A nanobody against the McjB C-terminal domain-containing protein of Cytobacillus firmus

Our target today is the Microcin J25-processing protein McjB C-terminal domain-containing protein, from Cytobacillus firmus.

The target chain, as modelled: MLTKIKIYYLFTYYHILLKKHGIKFLFNKLSGVQKPAKEMDFSFNEIKKLCMEIEEVRAKHVLKDKALCLHRSLVGYKLLREKGIDINLCIGIAKKDFEAHAWLLYENEVINDDENYVSNFNIIFQTNTEEGLCE

The nanobody we start from: QVQLVESGGGLVQAGGSLRLSCAASGITVSDLSMAWYRQDPGKQRALVARILTNGGPYYDDSVKGRFTISRDNAKNTVHLQMNSLKPEDTAVYYCNARDKEKEEEYWGQGTQVTVSS

This is the structural model for those sequences.
Amino acid sequence: MLTKIKIYYLFTYYHILLKKHGIKFLFNKLSGVQKPAKEMDFSFNEIKKLCMEIEEVRAKHVLKDKALCLHRSLVGYKLLREKGIDINLCIGIAKKDFEAHAWLLYENEVINDDENYVSNFNIIFQTNTEEGLCE
Amino acid sequence: QVQLVESGGGLVQAGGSLRLSCAASGITVSDLSMAWYRQDPGKQRALVARILTNGGPYYDDSVKGRFTISRDNAKNTVHLQMNSLKPEDTAVYYCNARDKEKEEEYWGQGTQVTVSS
């Protein structure tokens, strides 16, 4: 219950932040983020379970369609980093149109989206790289 | 029942090579994300290399250009070719498989790699 309330707040918080400052502000804030100093011993199942809770709250949030893949990924990134998990946020652009998408990587594996779907995007930003820029 | 069995570890001098093998049963290595992790005493397991079902391999920066992960689908086996070994590569190496559809993760028993100066 308290975790779901926090997730709901974070969706609202990031929505307001994105409306006010735009995505460039978030890129700057996320650039150069280092590996957590202390890693928690979380199982893969526990990480997936949190991602599922985030999606459950997203689906019921008053923002609904406005709570996009970016909001979901930002909330997951924040919560997992707080737990000391070395999670990375990726943002990419679709190869065949302008559509943007965001997802989370854990140990180089997509955890909150379909890996086949995200493979259709060219990554333009990823945390835990030297400047947040991709190759 | 899923079982991952590592082999190929041992003692080698710096600059040498080892080839680790992970024989899988109860899963098909071509269907799952396969990886090698290392564990130092008192620390959490750390990802060394991963090979995705539909993507190219990933390597930790410390091993890029020296290690190669590969699959042998006919033998249902995953390999880690370790070249130009350094003393800091000394660790227990574990084979890992992740099934995202079943939300399950499998580990082998580990194989010791020791690199002497």

Every structure and every binding outcome I describe is computed by a model; none of it has been measured at the bench.

We begin in CDR3, the third binding loop, with R98K; residues are numbered straight along each chain, not by an antibody scheme. Against the parent, the R98K mutant is predicted to lose on affinity, and by a wide margin. In the parent, the binder's Arg98 packs against the target's Phe44 and Tyr106 and forms salt bridges with the target's Glu107 and Glu109. For the lysine version the model finds no pose it can trust, so there are no new contacts to read. Lysine keeps the positive charge, so charge alone is probably not enough here; arginine's larger, flatter end group may matter too. The parent stays.

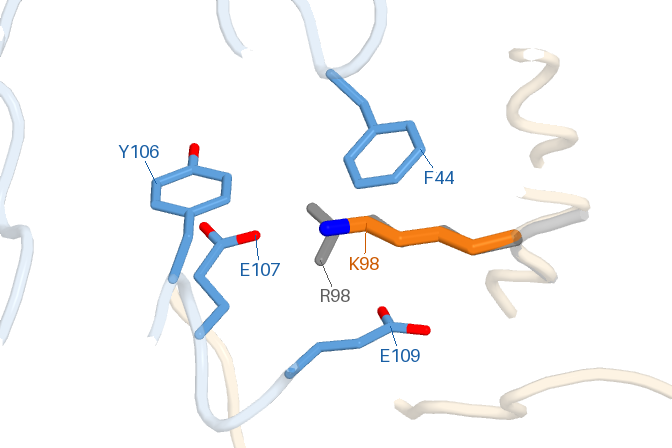
Close-up of R98K laid onto the earlier design's pose, with the old side chain in gray, the new one in orange and the target's Phe44, Tyr106, Glu107 and Glu109 in blue. Dashes in these pictures mark polar contacts in a single prediction; the text counts only contacts that most of the models share.

Next we move to CDR2, with R50H. If R50H goes ahead, the parent is predicted to remain much the better binder of the target. The parent's Arg50 uses its side chain to hydrogen-bond to the backbone of the target's Glu107, and it forms a salt bridge with the target's Glu109. With histidine, the modelled complex is no longer reliable. Histidine is shorter and mostly uncharged at neutral pH, so it is probably a poor partner for that glutamate. We keep Arg50.

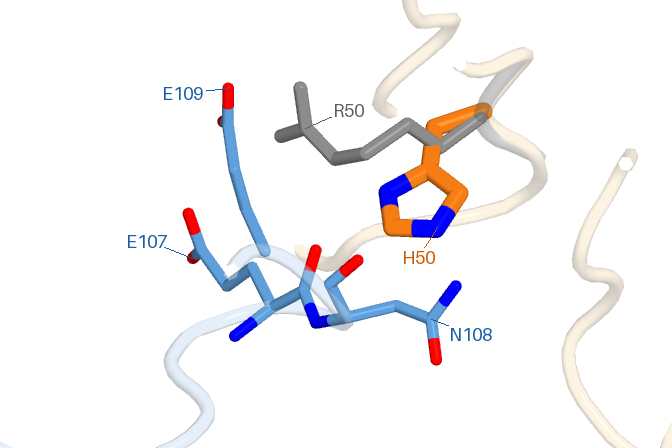
Close-up of R50H laid onto the earlier design's pose, with the target's Glu107, Asn108 and Glu109.

Back in CDR3, consider E103I. The predicted effect of E103I on binding, judged against the parent, is a plain improvement. In the parent, Glu103 offers only a hydrogen bond from its own backbone to the target's Asn45. Ile103 keeps that bond, and its side chain now packs on the target's Asn45, Lys48 and Met52. A greasy side chain likely suits this helical patch, Met52 especially, better than a charged one does. The model also shows Arg50 of the binder newly packing on the target's Glu109. E103I is carried forward, and this mutant is our new parent.

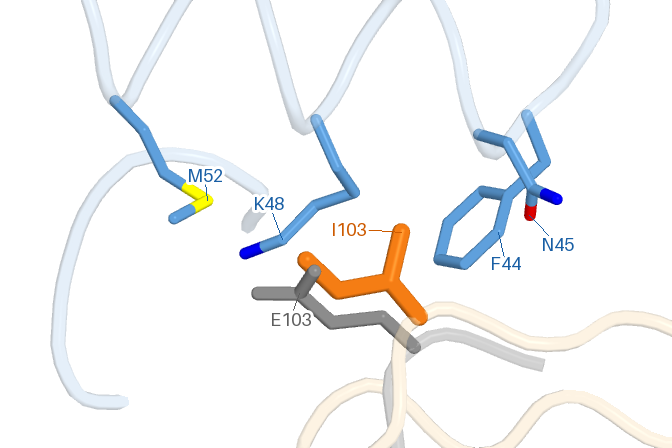
Close-up of E103I, with the target's Phe44, Asn45, Lys48 and Met52.

With Ile103 in place, we return to position 98 and try R98F. Within the binder, the R98F mutation is predicted to decrease affinity for the target severely. Arg98 still sits between the aromatic pair, Phe44 and Tyr106 of the target, and the acidic pair, Glu107 and Glu109. Phenylalanine could in principle stack on the aromatics, but it has no charge to offer the two glutamates, which is a likely reason for the loss. The model gives no dependable pose to check that against. Arg98 stays.

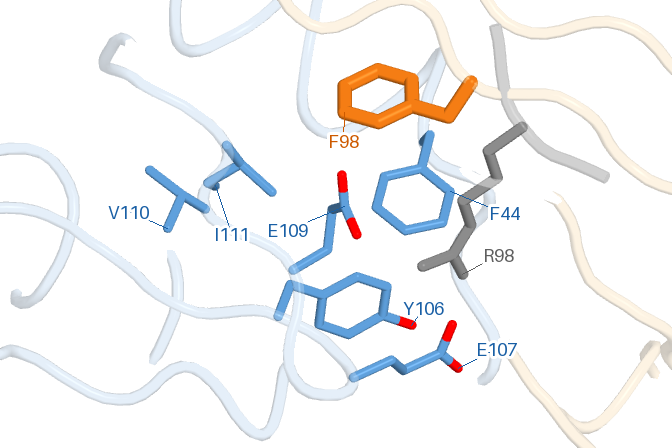
Close-up of R98F, with the target's Phe44, Tyr106, Glu107, Glu109, Val110 and Ile111.

Now CDR2 again, and L52F. Against the parent, the L52F mutant is predicted to lose heavily on affinity. The parent's Leu52 packs on the target's Glu109 and Glu115. Phenylalanine is also apolar, so a loss of greasiness can't be the problem; its greater bulk may be. That stays a guess, because the predicted arrangement of this mutant is too uncertain to show where the ring goes. Leu52 is retained.

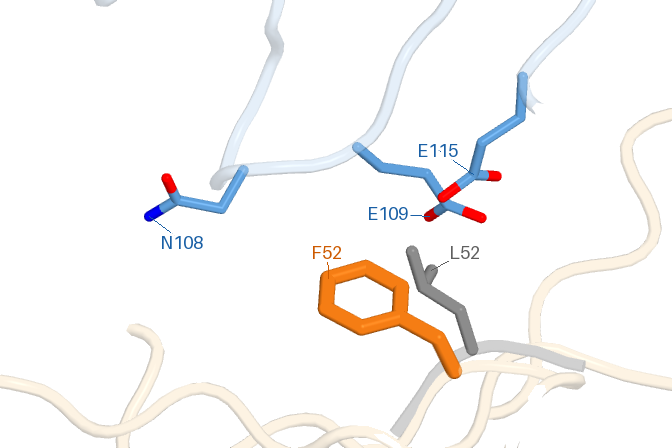
Close-up of L52F, with the target's Asn108, Glu109 and Glu115.

In CDR1 we have S33D. If S33D goes ahead, the parent is expected to be the better binder of the target by a long way. Ser33 of the parent hydrogen-bonds to the target's Glu109. Aspartate brings a negative charge up to a residue that is already negative, and repulsion is the natural suspect. Once more the model can't place the mutant with any confidence. The parent keeps its serine.

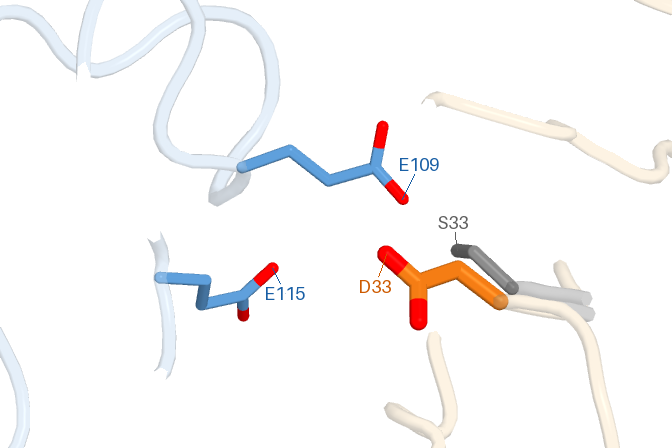
Close-up of S33D, with the target's Glu109 and Glu115.

A subtler mutation follows, Y58F in CDR2, which removes a single hydroxyl group. The predicted effect of Y58F on binding, judged against the parent, is neutral. Tyr58 packs on the target's Asn108, and Phe58 does the same. The hydroxyl makes no listed contact with the target, so losing it plausibly costs nothing. With no gain to bank, the parent remains as it is.

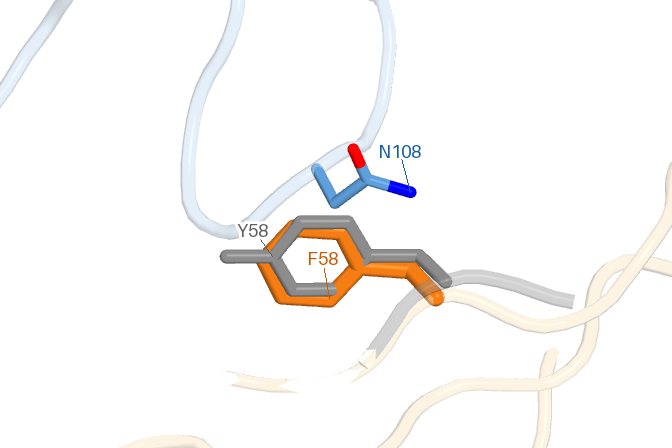
Close-up of Y58F, with the target's Asn108.

Position 98 comes round again, this time as R98L. Within the binder, the R98L mutation is predicted to decrease affinity for the target drastically. Leucine could supply some greasy contact for the target's Phe44 and Tyr106, but it can't form the salt bridges that Arg98 makes with Glu107 and Glu109. That missing charge is the likely cost, though no trustworthy pose exists to confirm it. The parent is unchanged.

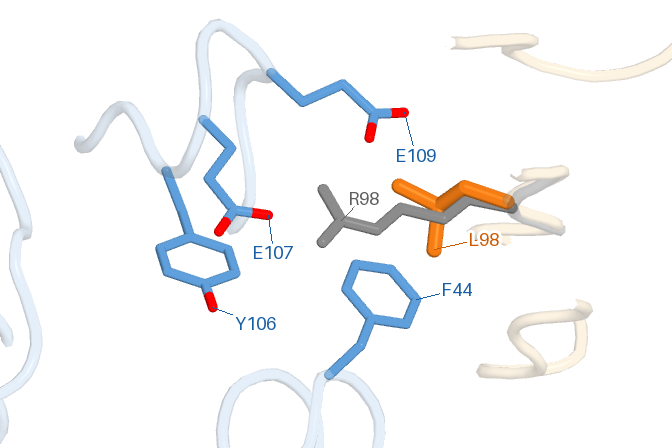
Close-up of R98L laid onto the earlier design's pose, with the target's Phe44, Tyr106, Glu107 and Glu109.

What about an aromatic that also carries a polar group? That is R98Y. Against the parent, the R98Y mutant is predicted to lose on affinity, again by a large margin. Tyrosine has a ring for the target's aromatic residues and a hydroxyl that could hydrogen-bond to a glutamate, yet it is neutral where Arg98 is positive. The simplest inference is that polarity doesn't replace charge at this spot. The model settles on no clear binding mode, and we go on with Arg98.

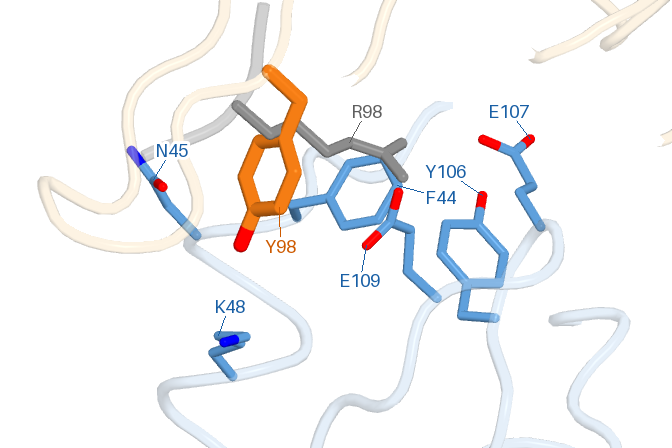
Close-up of R98Y, with the target's Phe44, Asn45, Lys48, Tyr106, Glu107 and Glu109.

R98V puts a small, branched, apolar side chain in the same place. If R98V goes ahead, the parent is predicted to stay far ahead as a binder of the target. Valine is both shorter than arginine and uncharged, so it probably can't reach or satisfy the target's Glu107 and Glu109. The mutant's computed pose is again unreliable, and the parent stands.

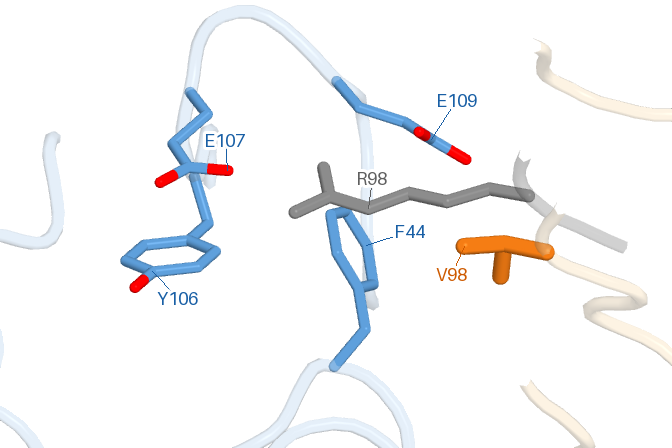
Close-up of R98V, with the target's Phe44, Tyr106, Glu107 and Glu109.

Now three mutations arrive together: L52F and Y58W in CDR2, and D99E in CDR3. The predicted effect of the trio on binding, judged against the parent, is a large reduction. Leu52 packs on the target's Glu109 and Glu115, Tyr58 packs on Asn108, and Asp99 only grazes Phe44. None of the replacements can be placed with confidence. L52F on its own already brings a loss of this order in the same parent, so it is enough to account for the result. What Y58W and D99E contribute can't be told from this mutant. None of the three is kept.

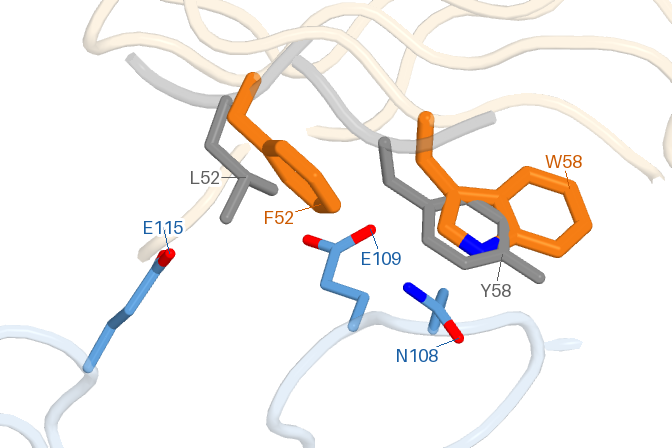
Close-up of L52F and Y58W, with the target's Asn108, Glu109 and Glu115.

Another triple: N54S and Y58D in CDR2, with R98L in CDR3. Within the binder, these mutations together are predicted to decrease affinity for the target greatly. In the parent, Asn54 hydrogen-bonds to and packs on the target's Asn116, Tyr58 packs on Asn108, and Arg98 holds its aromatic and acidic neighbours. The model loses its grip on the complex once all three change. R98L alone does comparable damage in this parent, so the effects of N54S and Y58D stay hidden. All three are dropped.

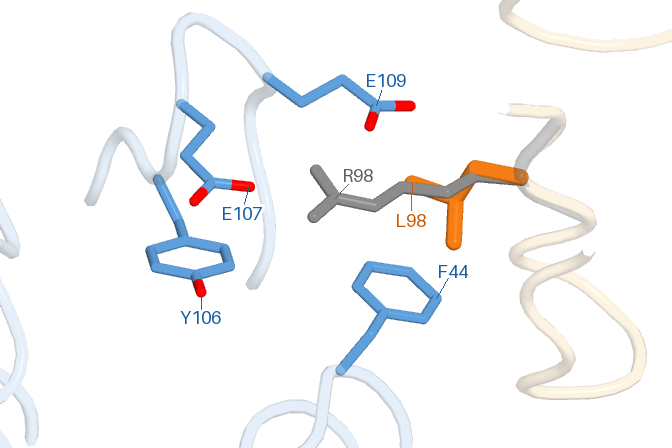
Close-up of R98L laid onto the earlier design's pose, with the target's Phe44, Tyr106, Glu107 and Glu109.

A third set combines D31T in CDR1, P57L in CDR2 and I103F in CDR3. Against the parent, this mutant is predicted to win on affinity, by a clear step. Positions 31 and 57 have no lasting contact with the target before or after. At 103, the backbone hydrogen bond to the target's Asn45 survives, and the side chain still packs on Asn45, Lys48 and Met52, now adding Lys49. Phenylalanine's larger apolar surface could explain the gain, but the three are never separated, so none can claim it. All three go forward in the new parent.

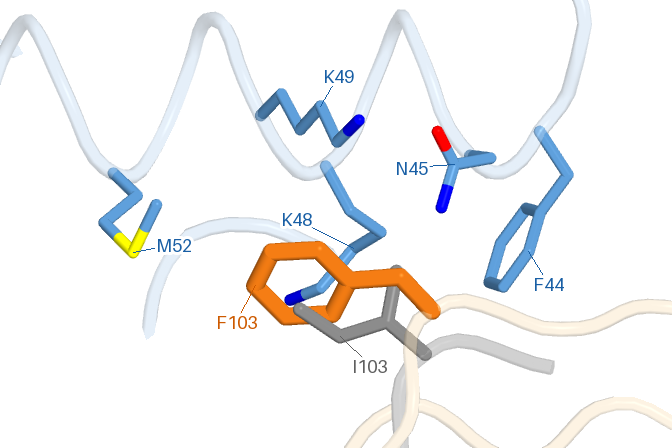
Close-up of I103F, with the target's Phe44, Asn45, Lys48, Lys49 and Met52.

Next is K100Q, in CDR3. If K100Q goes ahead, the parent is predicted to be clearly outperformed as a binder of the target. The parent's Lys100 packs on the target's Glu109, hydrogen-bonds through its side chain to the backbone of Val110, and forms a salt bridge with Glu115. Gln100 gives up that salt bridge. It keeps the bond to Val110, adds hydrogen bonds to the target's Lys48 and Glu109, and packs on Phe44, Lys48 and Glu109. A neutral amide can probably satisfy a lysine and a glutamate at once, which a positive side chain can't do as easily. Gln100 joins the parent.

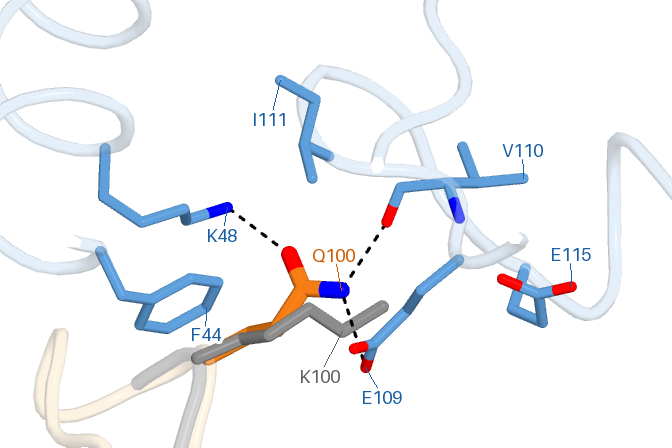
Close-up of K100Q, with the target's Phe44, Lys48, Glu109, Val110, Ile111 and Glu115.

In this updated parent we test R98G. The predicted effect of R98G on binding, judged against the parent, is a severe reduction. Glycine has no side chain, so everything Arg98 does, packing on the target's Phe44 and Tyr106 and pairing with Glu107 and Glu109, has nothing to replace it. No credible pose emerges from the model. Arg98 remains.

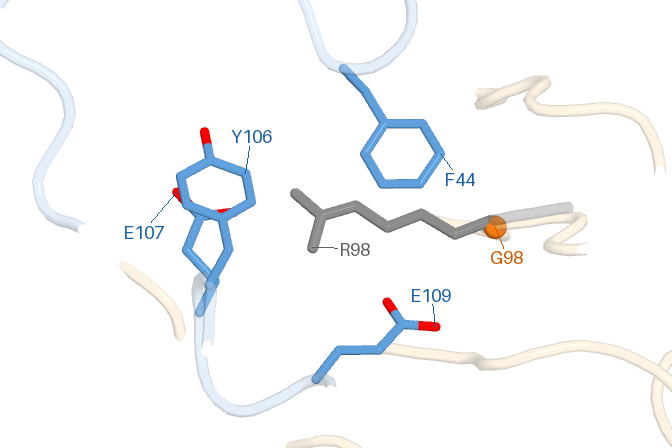
Close-up of R98G laid onto the earlier design's pose, with the target's Phe44, Tyr106, Glu107 and Glu109.

Y58W now appears by itself. Within the binder, the Y58W mutation is not predicted to alter affinity for the target noticeably. Tyr58 packs on the target's Asn108; Trp58 does that too and adds a hydrogen bond to the same residue. The contacts look slightly richer, and they don't explain why the extra bond brings no predicted benefit. The parent keeps Tyr58.

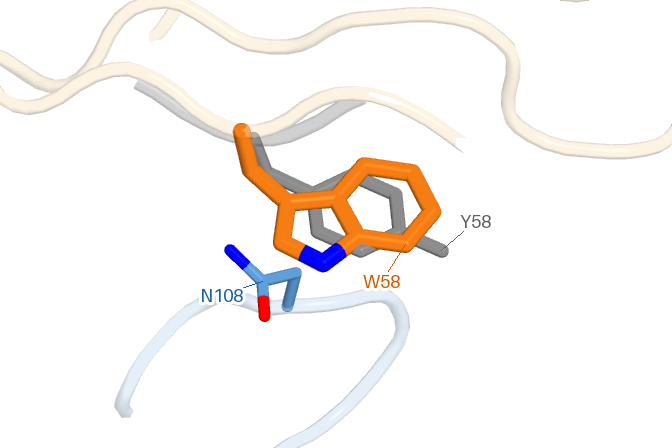
Close-up of Y58W, with the target's Asn108.

One more combination: L52Y and N54S in CDR2, with F103E in CDR3. Against the parent, this mutant is predicted to lose on affinity by a wide margin. Here the model does offer a pose. Tyr52 gains hydrogen bonds to the side chain and backbone of the target's Asn108 and packs on Asn108 and Glu115, where Leu52 packs on Glu115 alone. Position 54 touches Glu115 and Asn116 only lightly either way. Glu103 keeps its backbone bond to Asn45 but packs on Lys48 alone, losing Asn45, Lys49 and Met52. That lost apolar packing is a plausible cost, but the mutations aren't separated, so the blame can't be assigned. The parent stands.

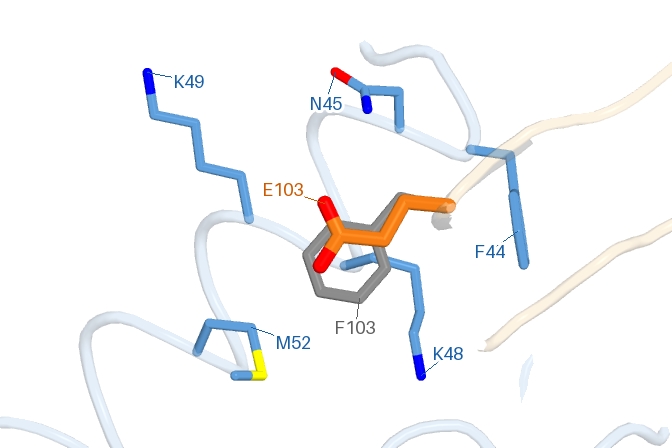
Close-up of F103E, with the target's Phe44, Asn45, Lys48, Lys49 and Met52.

So the best design overall is the parent we now hold: the starting nanobody with D31T, P57L, K100Q and E103F. It is predicted to bind far better than the start, with moderate confidence in its modelled interface.

The best design: QVQLVESGGGLVQAGGSLRLSCAASGITVSTLSMAWYRQDPGKQRALVARILTNGGLYYDDSVKGRFTISRDNAKNTVHLQMNSLKPEDTAVYYCNARDQEKFEEYWGQGTQVTVSS

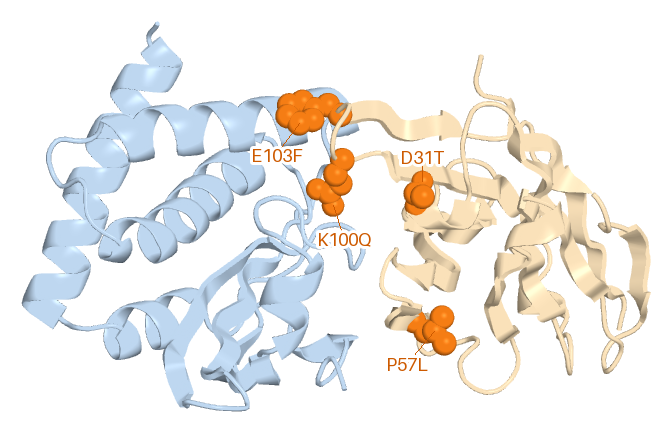
The whole final complex, with the target in pale blue, the binder in pale orange, and the side chains that differ from the start as orange spheres.

What does this target want from a binder? The predictions favor a positive anchor facing its acidic loop, around Glu107 and Glu109. At position 98 that means arginine specifically: lysine, aromatic, aliphatic and glycine replacements all fare far worse. At position 50, arginine is also favored over histidine, the only alternative tried.

Around that anchor, the predictions favor a small, neutral, polar residue at 33, and they warn against adding acid there. At 52, leucine is the safe choice: phenylalanine fails alone, while tyrosine fails only in company, so its own effect is unknown. Position 58 tolerates any of the three large aromatics, with little to choose between them. At 100, a neutral glutamine that can hydrogen-bond to both Lys48 and Glu109 is preferred to lysine.

Against the helix carrying Asn45, Lys48 and Met52, position 103 wants an apolar side chain. Isoleucine clearly beats glutamate there; phenylalanine sits in the best design, but its own share of the gain is unproven. The same doubt covers D31T and P57L, while N54S, Y58D and D99E appear only in losing combinations and remain unjudged. One loose end is the binder's Glu105, which sits close to the target's Glu107 with the same charge. No mutation tests it, so it is a question to pursue, not a lesson.